A lysine juts from a helix of the target, a nitroreductase family protein from Thermomonas sp., offering a binder both a positive tip and a long hydrocarbon stem. Beside it lies an exposed leucine, and loops surround the pair.

Target sequence: MLTLADLDTRHSIPTRQLGEPGPSPTQLLRMLQTAVRVPDHGKRVPFRFLRIEGNARQALADAAAARLRQREPGVDTALEDKLRSRFTVPPVTVAIIARLGVDAKIPEVERFISASFTSLMLLLAAHAEGFGAQLLTGWISYDRPFLEDTLGLAADEQLIGTIAIGTPLIEVRDRVRPDAAELLSDWVPR

Starting minibinder, 64 residues in three helices: NDEFSELADLYEKELEKRAKNGLDPPLEKYARKAMKEVRKEGEKAPEDEKDVYADELDEVYDLI

Co-folded model of the target and the binder:
């Protein structure tokens, strides 16, 4: 990990503002190798990744738009276009998948937590390589027909979200962050 | 201002439609409330800051 100052400079870049170049296949694999360095109870490896790039971006955008129209007949075309652009504008998108099959020892929630850590680590790895990135969720993360029929997830898999990665097209202002002092308290014996 | 108001109208109309159609789980109720709050602040904002509030509208919508 770099300095706290380096970590403090990371913030999301909207997907529509992520352009070429994206990470090469070698760069992405290297970033993912960093991203998997997370706490993992019992070494279950409860996560996997899908890379979406090139022509796959348009194919995923088309499938997402078709599913949106099934979910919401008559949806405004501007909202459909927004959804398409989420997948077509950034050069690379990575789906973060939690693998949550039955496990006698390690609870599902612990495996979900481990998978979720990889998404933050990938955002940090992208930042360390000079890329912008954004994690998005939305209905796509929860719609079983989309997850299973389009993304090919198993019934016991969940989508944590998608991370778009590319070169920032704009400079984005940092957001106001919560005050950590207001979030910290001492546990006291009851 | 025109672009900000059109974006806010687009999202609020969609979320109100979902609510009328019975698609109103807790996350969508939160999004509807948050959308109205972001719109109120964005309408007060100077023109050169409205893009920040447009980004916030997008962020709220992207949760659902």
């Amino acid at each position: 990990m770099l300095t706290l100052a380096d970590l403090d400079t990371r913030h999301s870049i909207p997907t529509r503002q992520l352009g070429e170049p994206g990470p090469s296949p070698t760069q992405l694999l290297r970033m993912l190798q960093t991203a998997v360095r997370v706490p993992d109870h019992g070494k279950r490896v409860p996560f996997r990744f899908l890379r979406i790039e090139g022509n796959a971006r348009q194919a995923l955008a088309d499938a997402a738009a078709a599913r949106l129209r099934q979910r919401e007949p008559g949806v405004d075309t501007a909202l459909e276009d927004k959804l398409r652009s989420r997948f077509t504008v950034p050069p690379v998108t990575v789906a973060i998948i939690a693998r949550l099959g039955v496990d006698a020892k390690i609870p599902e929630v612990e495996r979900f937590i481990s998978a979720s850590f990889t998404s933050l680590m990938l955002l940090l790895a992208a930042h360390a390589e000079g890329f912008g990135a954004q994690l998005l969720t939305g209905w796509i993360s929860y719609d079983r027909p989309f997850l299973e029929d389009t993304l090919g997830l198993a019934a016991d898999e969940q989508l944590i979200g998608t991370i778009a990665i590319g070169t920032p097209l704009i400079e984005v202002r940092d957001r106001v962050r919560p005050d950590a002092a207001e979030l910290l308290s001492d546990w006291v014996p009851r | 201002n025109d672009e900000f108001s059109e974006l806010a109208d687009l999202y609020e109309k969609e979320l109100e439609k979902r609510a009328k159609n019975g698609l109103d789980p807790p996350l969508e109720k939160y999004a509807r409330k948050a959308m109205k709050e972001v719109r109120k602040e964005g309408e007060k904002a100077p023109e050169d800051e409205k893009d920040v509030y447009a980004d916030e509208l997008d962020e709220v919508y992207d949760l659902i």

At the start, binder Tyr11 and Tyr61 rest against that pair, target Lys82 and Leu79, while binder Asp58 and Asp62 form salt bridges to the lysine. All structures and outcomes here are computed predictions, judged at the interface rather than measured. Each step mutates the working design, the best binder so far.

Problem 1. What follows from N21L/L27K, in helices 1 and 2?

Solution. The variant comes out behind in the prediction and is dropped. Neither original residue has a steady hold on the target, and the variant cannot be placed reliably, so contacts offer no explanation.

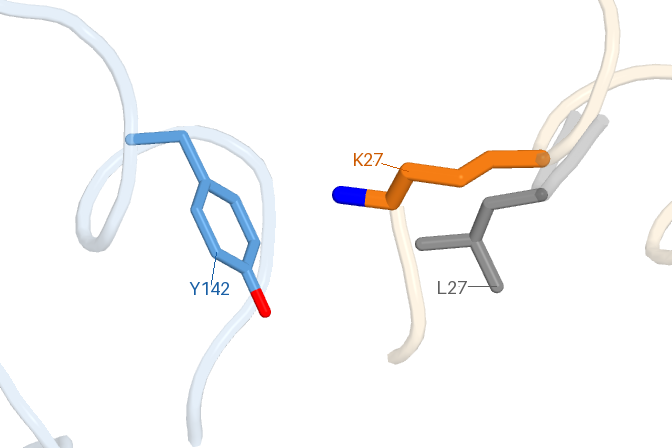
L27K is overlaid on the earlier pose near target Tyr142, with the old side chain gray, the new one orange and target residues blue. In every panel, a dashed line is a polar contact in that particular model; only those that persist from model to model count as bonds in the text.

Problem 2. How does E14A/K17F/V52F/L63M, in helices 1 and 3, fare?

Solution. The modelled interface improves, and all four mutations are kept. Binder Ala14 removes a negative charge beside target Glu72, probably easing repulsion. Binder Phe17 lays its ring on target Glu72 and Pro73, and binder Met63 gains a backbone hydrogen bond with target Gly138. Binder Phe52 finds no steady partner. The credit cannot be divided.

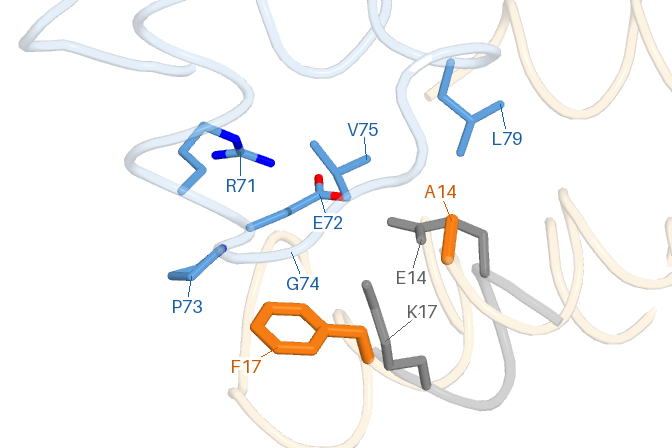
E14A/K17F is shown with target Glu72, Pro73 and Leu79.

Problem 3. What does N1S/M35L/I64V do, at the chain ends and in helix 2?

Solution. It gives a better predicted binder, which becomes the working design. Contacts do not say why: binder positions 1 and 35 have no steady target partners, and Val64 keeps isoleucine's backbone hydrogen bond with target Trp139.

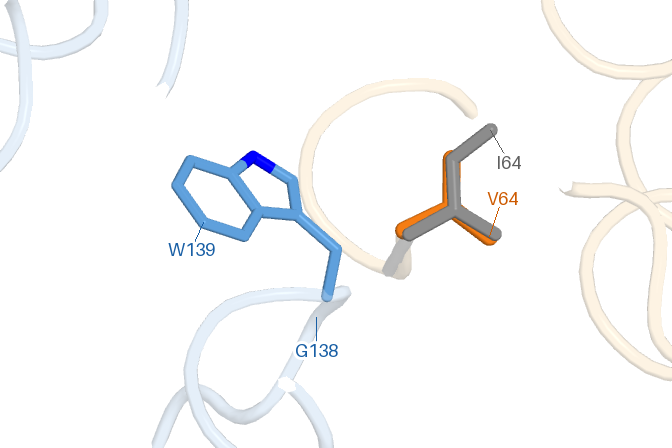
I64V appears beside target Gly138 and Trp139.

Problem 4. What happens with Y61Q/V64Y, near the C-terminus?

Solution. The modelled interface deteriorates, so neither is kept. Binder Gln61 only grazes target Leu79, where tyrosine covered both Leu79 and Lys82. Binder Tyr64 loses the backbone bond to target Trp139, and binder Asp62 its salt bridge to target Lys82. Gains elsewhere apparently fail to compensate.

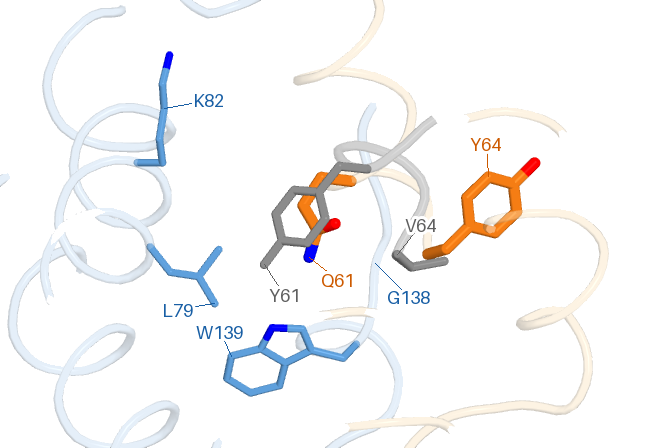
Y61Q/V64Y is drawn with target Leu79, Lys82, Gly138 and Trp139.

Problem 5. How does L10F/F17E/M63L/V64I compare?

Solution. It is a far poorer predicted binder and is discarded. In a different pose, binder Phe10 still reaches target Leu79, but Glu17 gives up the ring's contact with target Glu72, and binder positions 63 and 64 lose their backbone bonds. An acid plausibly suits the neighbourhood of target Glu72 poorly.

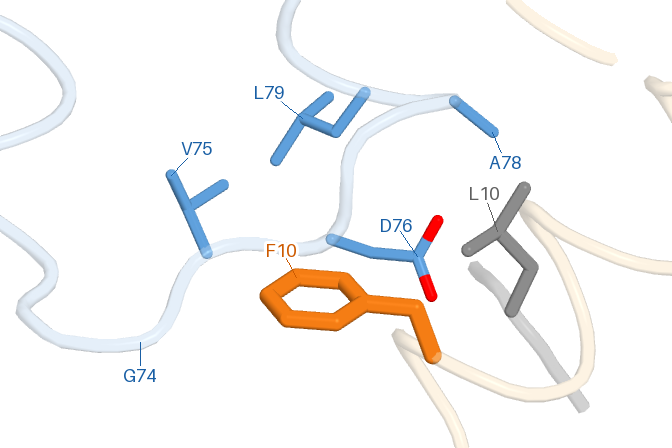
L10F is shown among target Val75, Asp76, Ala78 and Leu79.

Problem 6. What is the effect of L27K/E28V, in helix 2?

Solution. This pair comes out ahead in the prediction and carries forward. Binder Lys27 brushes target Thr137, Gly138 and Tyr142, while Val28 makes no lasting contact. A new salt bridge from binder Asp24 to target Arg71 may outweigh the backbone bond that binder Met63 loses. L27K also appears in step 1, so its companions or background evidently matter.

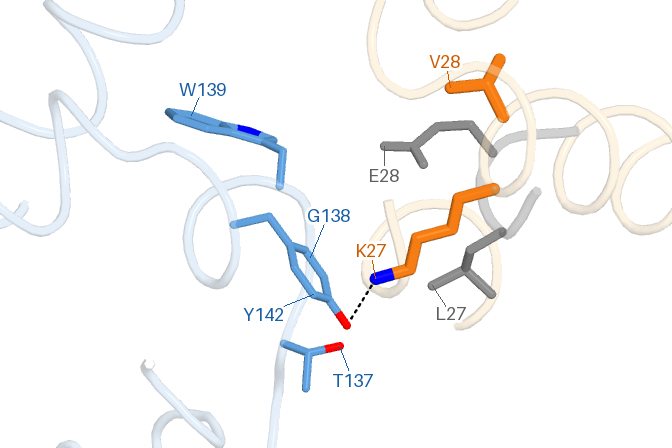
L27K/E28V appears with target Thr137, Gly138, Trp139 and Tyr142.

Problem 7. Where does E6K/A14E/K27Y/V64I leave the design?

Solution. The prediction puts it behind, and the working design stands. Binder Tyr27 packs against target Tyr142 and hydrogen bonds to it, but binder Glu14 again sets a like charge near target Glu72, against which binder Arg18 stops packing. The repulsion may cost more than the tyrosine adds.

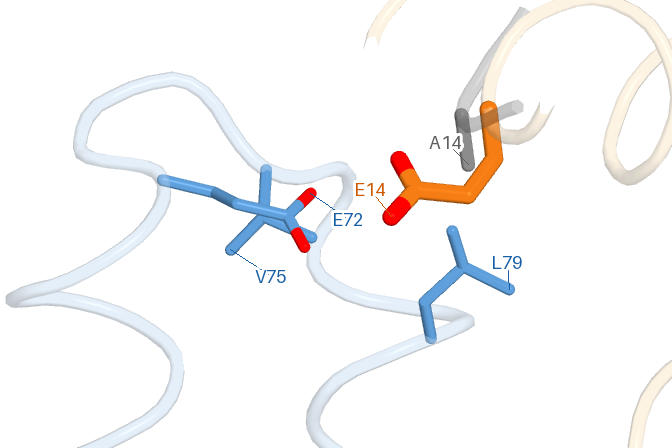
A14E is drawn with target Glu72, Val75 and Leu79.

Problem 8. What comes of A14G/N21L/P26E, in helices 1 and 2?

Solution. A better predicted binder results, and it takes over. Binder Leu21 now leans on target Glu72, Gly14 skims target Leu79, and binder Glu26 has no steady partner. The pose shifts, spreading binder Phe17 onto target Gly74 and Val75. Broader nonpolar cover of this loop may offset lost salt bridges to target Arg71 and Arg175.

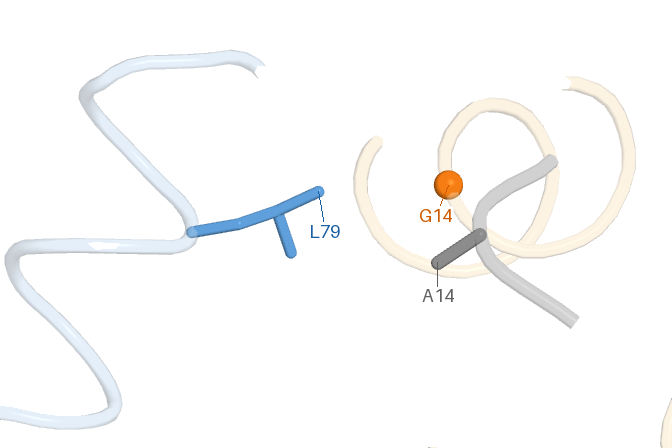
A14G is shown beside target Leu79.

Problem 9. How do the added charges of Y11E/V64R fare?

Solution. The variant falls far behind in the prediction and is rejected. It has no dependable pose. Binder Tyr11 had covered target Leu79 and Lys82, and Val64, in the shifted pose, had a backbone bond to target Arg71. Losing the ring is a plausible cause, though it is not isolated.

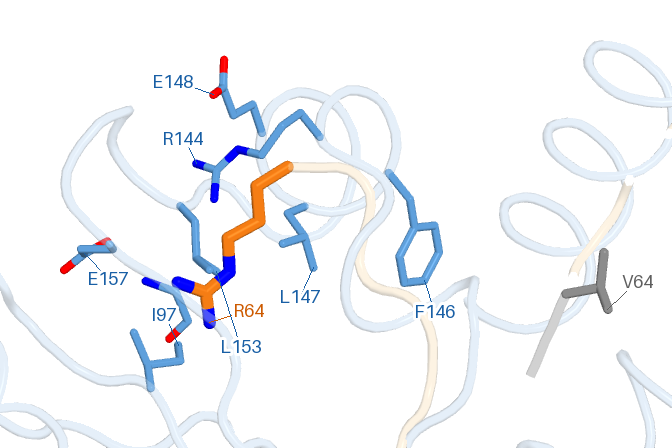
V64R is overlaid on the earlier pose, with target residues including Arg144, Leu147 and Glu148.

Problem 10. What does L7K/V60L do, in helices 1 and 3?

Solution. It improves the modelled interface and is retained. Neither new residue holds the target, and binder position 7 stops packing against target Lys82. The benefit may be indirect: as the pose shifts, binder Tyr11 gains a hydrogen bond to that lysine and binder Leu23 settles on target Arg71, although helix 3 loses some polar contacts.

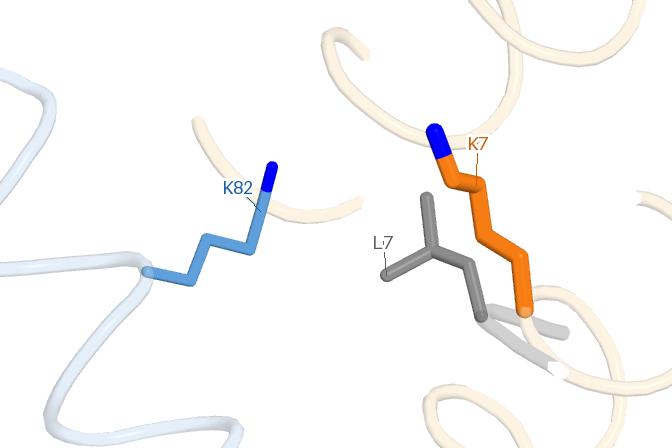
L7K appears with target Lys82.

Problem 11. What is the result of Y11M/D62G?

Solution. This is a much poorer predicted binder, and it is set aside. No reliable pose emerges. Methionine lacks the ring and hydroxyl that met target Lys82, while glycine cannot reproduce binder Asp62's salt bridges to target Arg16 and Lys82. Either loss could be responsible.

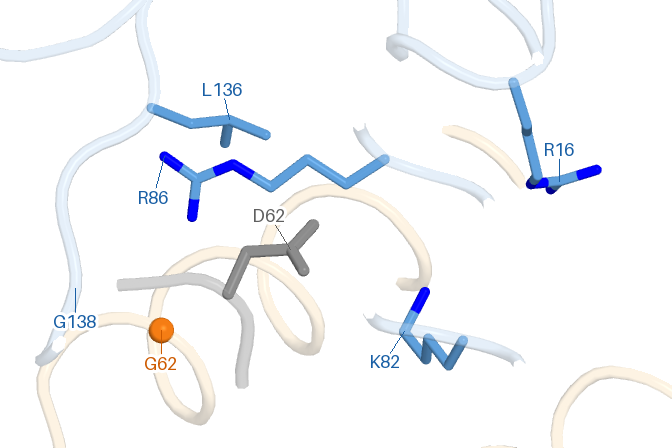
D62G is drawn with target Arg16, Lys82, Arg86 and Leu136.

Problem 12. How does Y11L/Y61D/M63I turn out?

Solution. The modelled interface deteriorates sharply, and nothing is kept. Binder Asp61 forms a salt bridge with target Lys82, but the packing of both tyrosines is gone, and binder Ile63 lacks methionine's contact with target Leu136 and Thr137. Charge pairing seems a poor substitute for rings over the lysine's stem and the adjacent leucine.

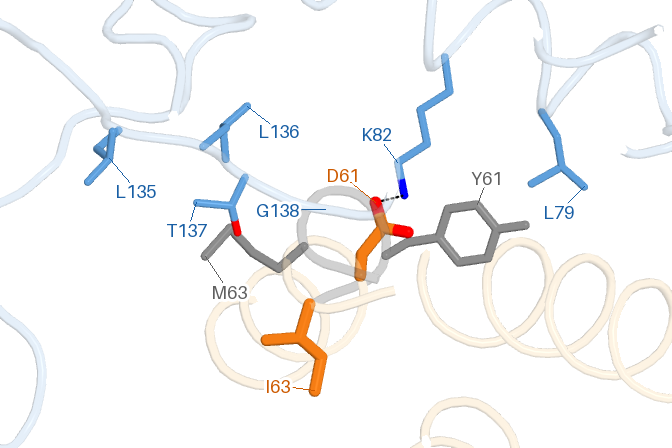
Y61D/M63I is shown with target Leu79, Lys82, Leu136 and Thr137.

Problem 13. What changes with E6K/F17I/K20E/R32E?

Solution. It comes out about level in the prediction, so the working design stays. The charge reversals involve no steady target contacts. Binder Ile17 only grazes the target loop that phenylalanine covered, suggesting that the ring is dispensable here, unless the other mutations mask its loss.

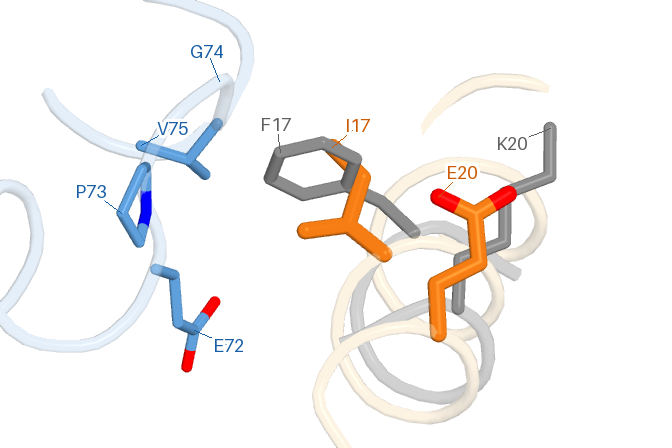
F17I/K20E appears with target Glu72, Pro73, Gly74 and Val75.

Problem 14. What follows from K27V/D58H/Y61H, in helices 2 and 3?

Solution. The prediction places it far behind, and it goes no further. Its pose is uncertain. Histidine, mostly neutral, would poorly replace binder Asp58's salt bridge to target Lys82, and it offers target Leu79 a smaller, more polar ring than binder Tyr61 does.

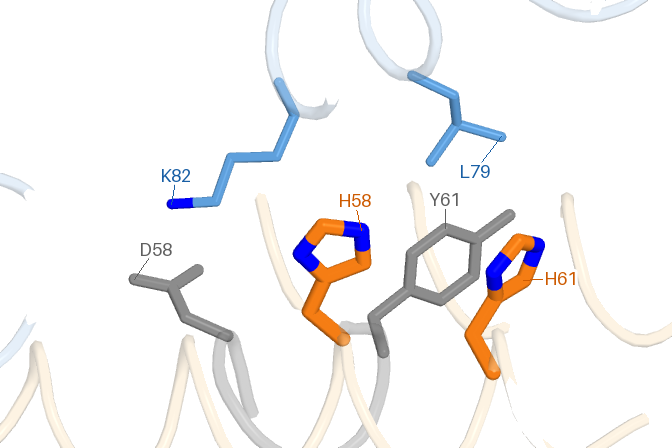
D58H/Y61H is drawn with target Leu79 and Lys82.

Problem 15. How does Y11F/L21S, within helix 1, compare?

Solution. It makes a far poorer predicted binder and is dropped. Binder Phe11 preserves the packing on target Leu79 and Lys82 but has no hydroxyl to bond to the lysine. Binder Ser21 loses leucine's contact with target Glu72. The hydroxyl may matter greatly, but this step cannot separate the two losses.

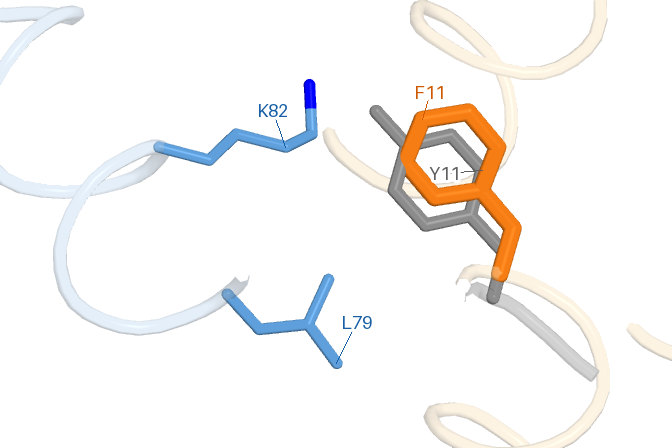
Y11F is shown against target Leu79 and Lys82.

Problem 16. What happens with S5Y/K20E/E56V/M63N?

Solution. The variant comes out ahead in the prediction and becomes the working design. Binder Asn63 hydrogen bonds to target Thr137, including its backbone, so a small amide may suit this loop better than methionine. Binder Val56 trades a salt bridge with target Arg175 for packing, and binder Tyr53 gains a hydrogen bond to target Arg173. Binder positions 5 and 20 remain without steady contacts.

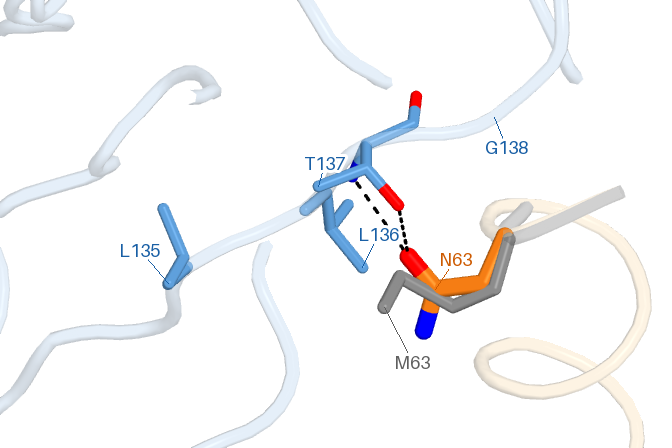
M63N appears with target Leu136, Thr137 and Gly138.

Problem 17. What is the effect of G14E/V56E/N63L/V64I?

Solution. The modelled interface deteriorates greatly, and the mutations are discarded. Binder Glu56 regains its salt bridge to target Arg175, but Glu14 again sits near the like charge of target Glu72. Binder Leu63 loses the bonds to target Thr137, and binder Tyr11 its bond to target Lys82. These costs probably add up.

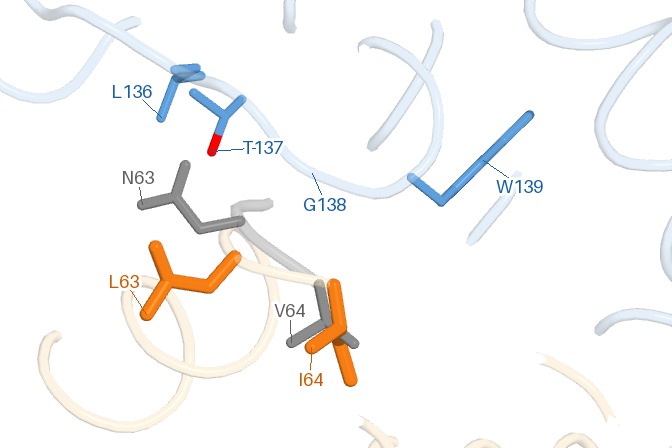
N63L/V64I is drawn with target Leu136, Thr137, Gly138 and Trp139.

The best design is that of step 16, a far better predicted binder than the start, with a confidently modelled interface.

Final sequence: SDEFYEKADLYEKGLEFRAELGLDPEKVKYARKALKEVRKEGEKAPEDEKDFYADVLDELYDNV

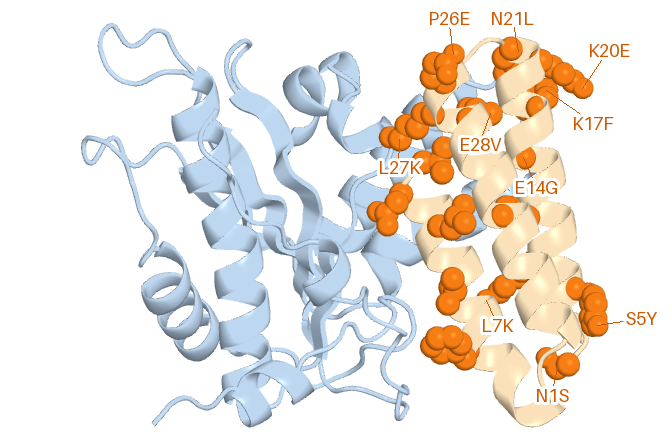
The final complex shows the target in pale blue and the binder in pale orange, with side chains that differ from the start as orange spheres.

The predictions favor a binder built around target Leu79 and Lys82. Tyrosines at binder positions 11 and 61 cover both, with the hydroxyl of Tyr11 bonding to the lysine. Aspartates at binder positions 58 and 62 pair with its charge, the latter also reaching target Arg16. Every variant that replaces one of these four comes out behind, though always alongside other mutations.

Around this core, the predictions favor nonpolar side chains at binder positions 17 and 21 against the target loop from Glu72 to Val75, and a small uncharged residue at binder position 14. At the binder's C-terminus, the favored design has Asn63 bonding to target Thr137 and Val64 pairing its backbone with target Trp139. The predictions argue against acids at binder positions 14 and 17, leucine at 63 and isoleucine at 64, although these occur in overlapping combinations, and against giving up the central aromatic packing for another salt bridge.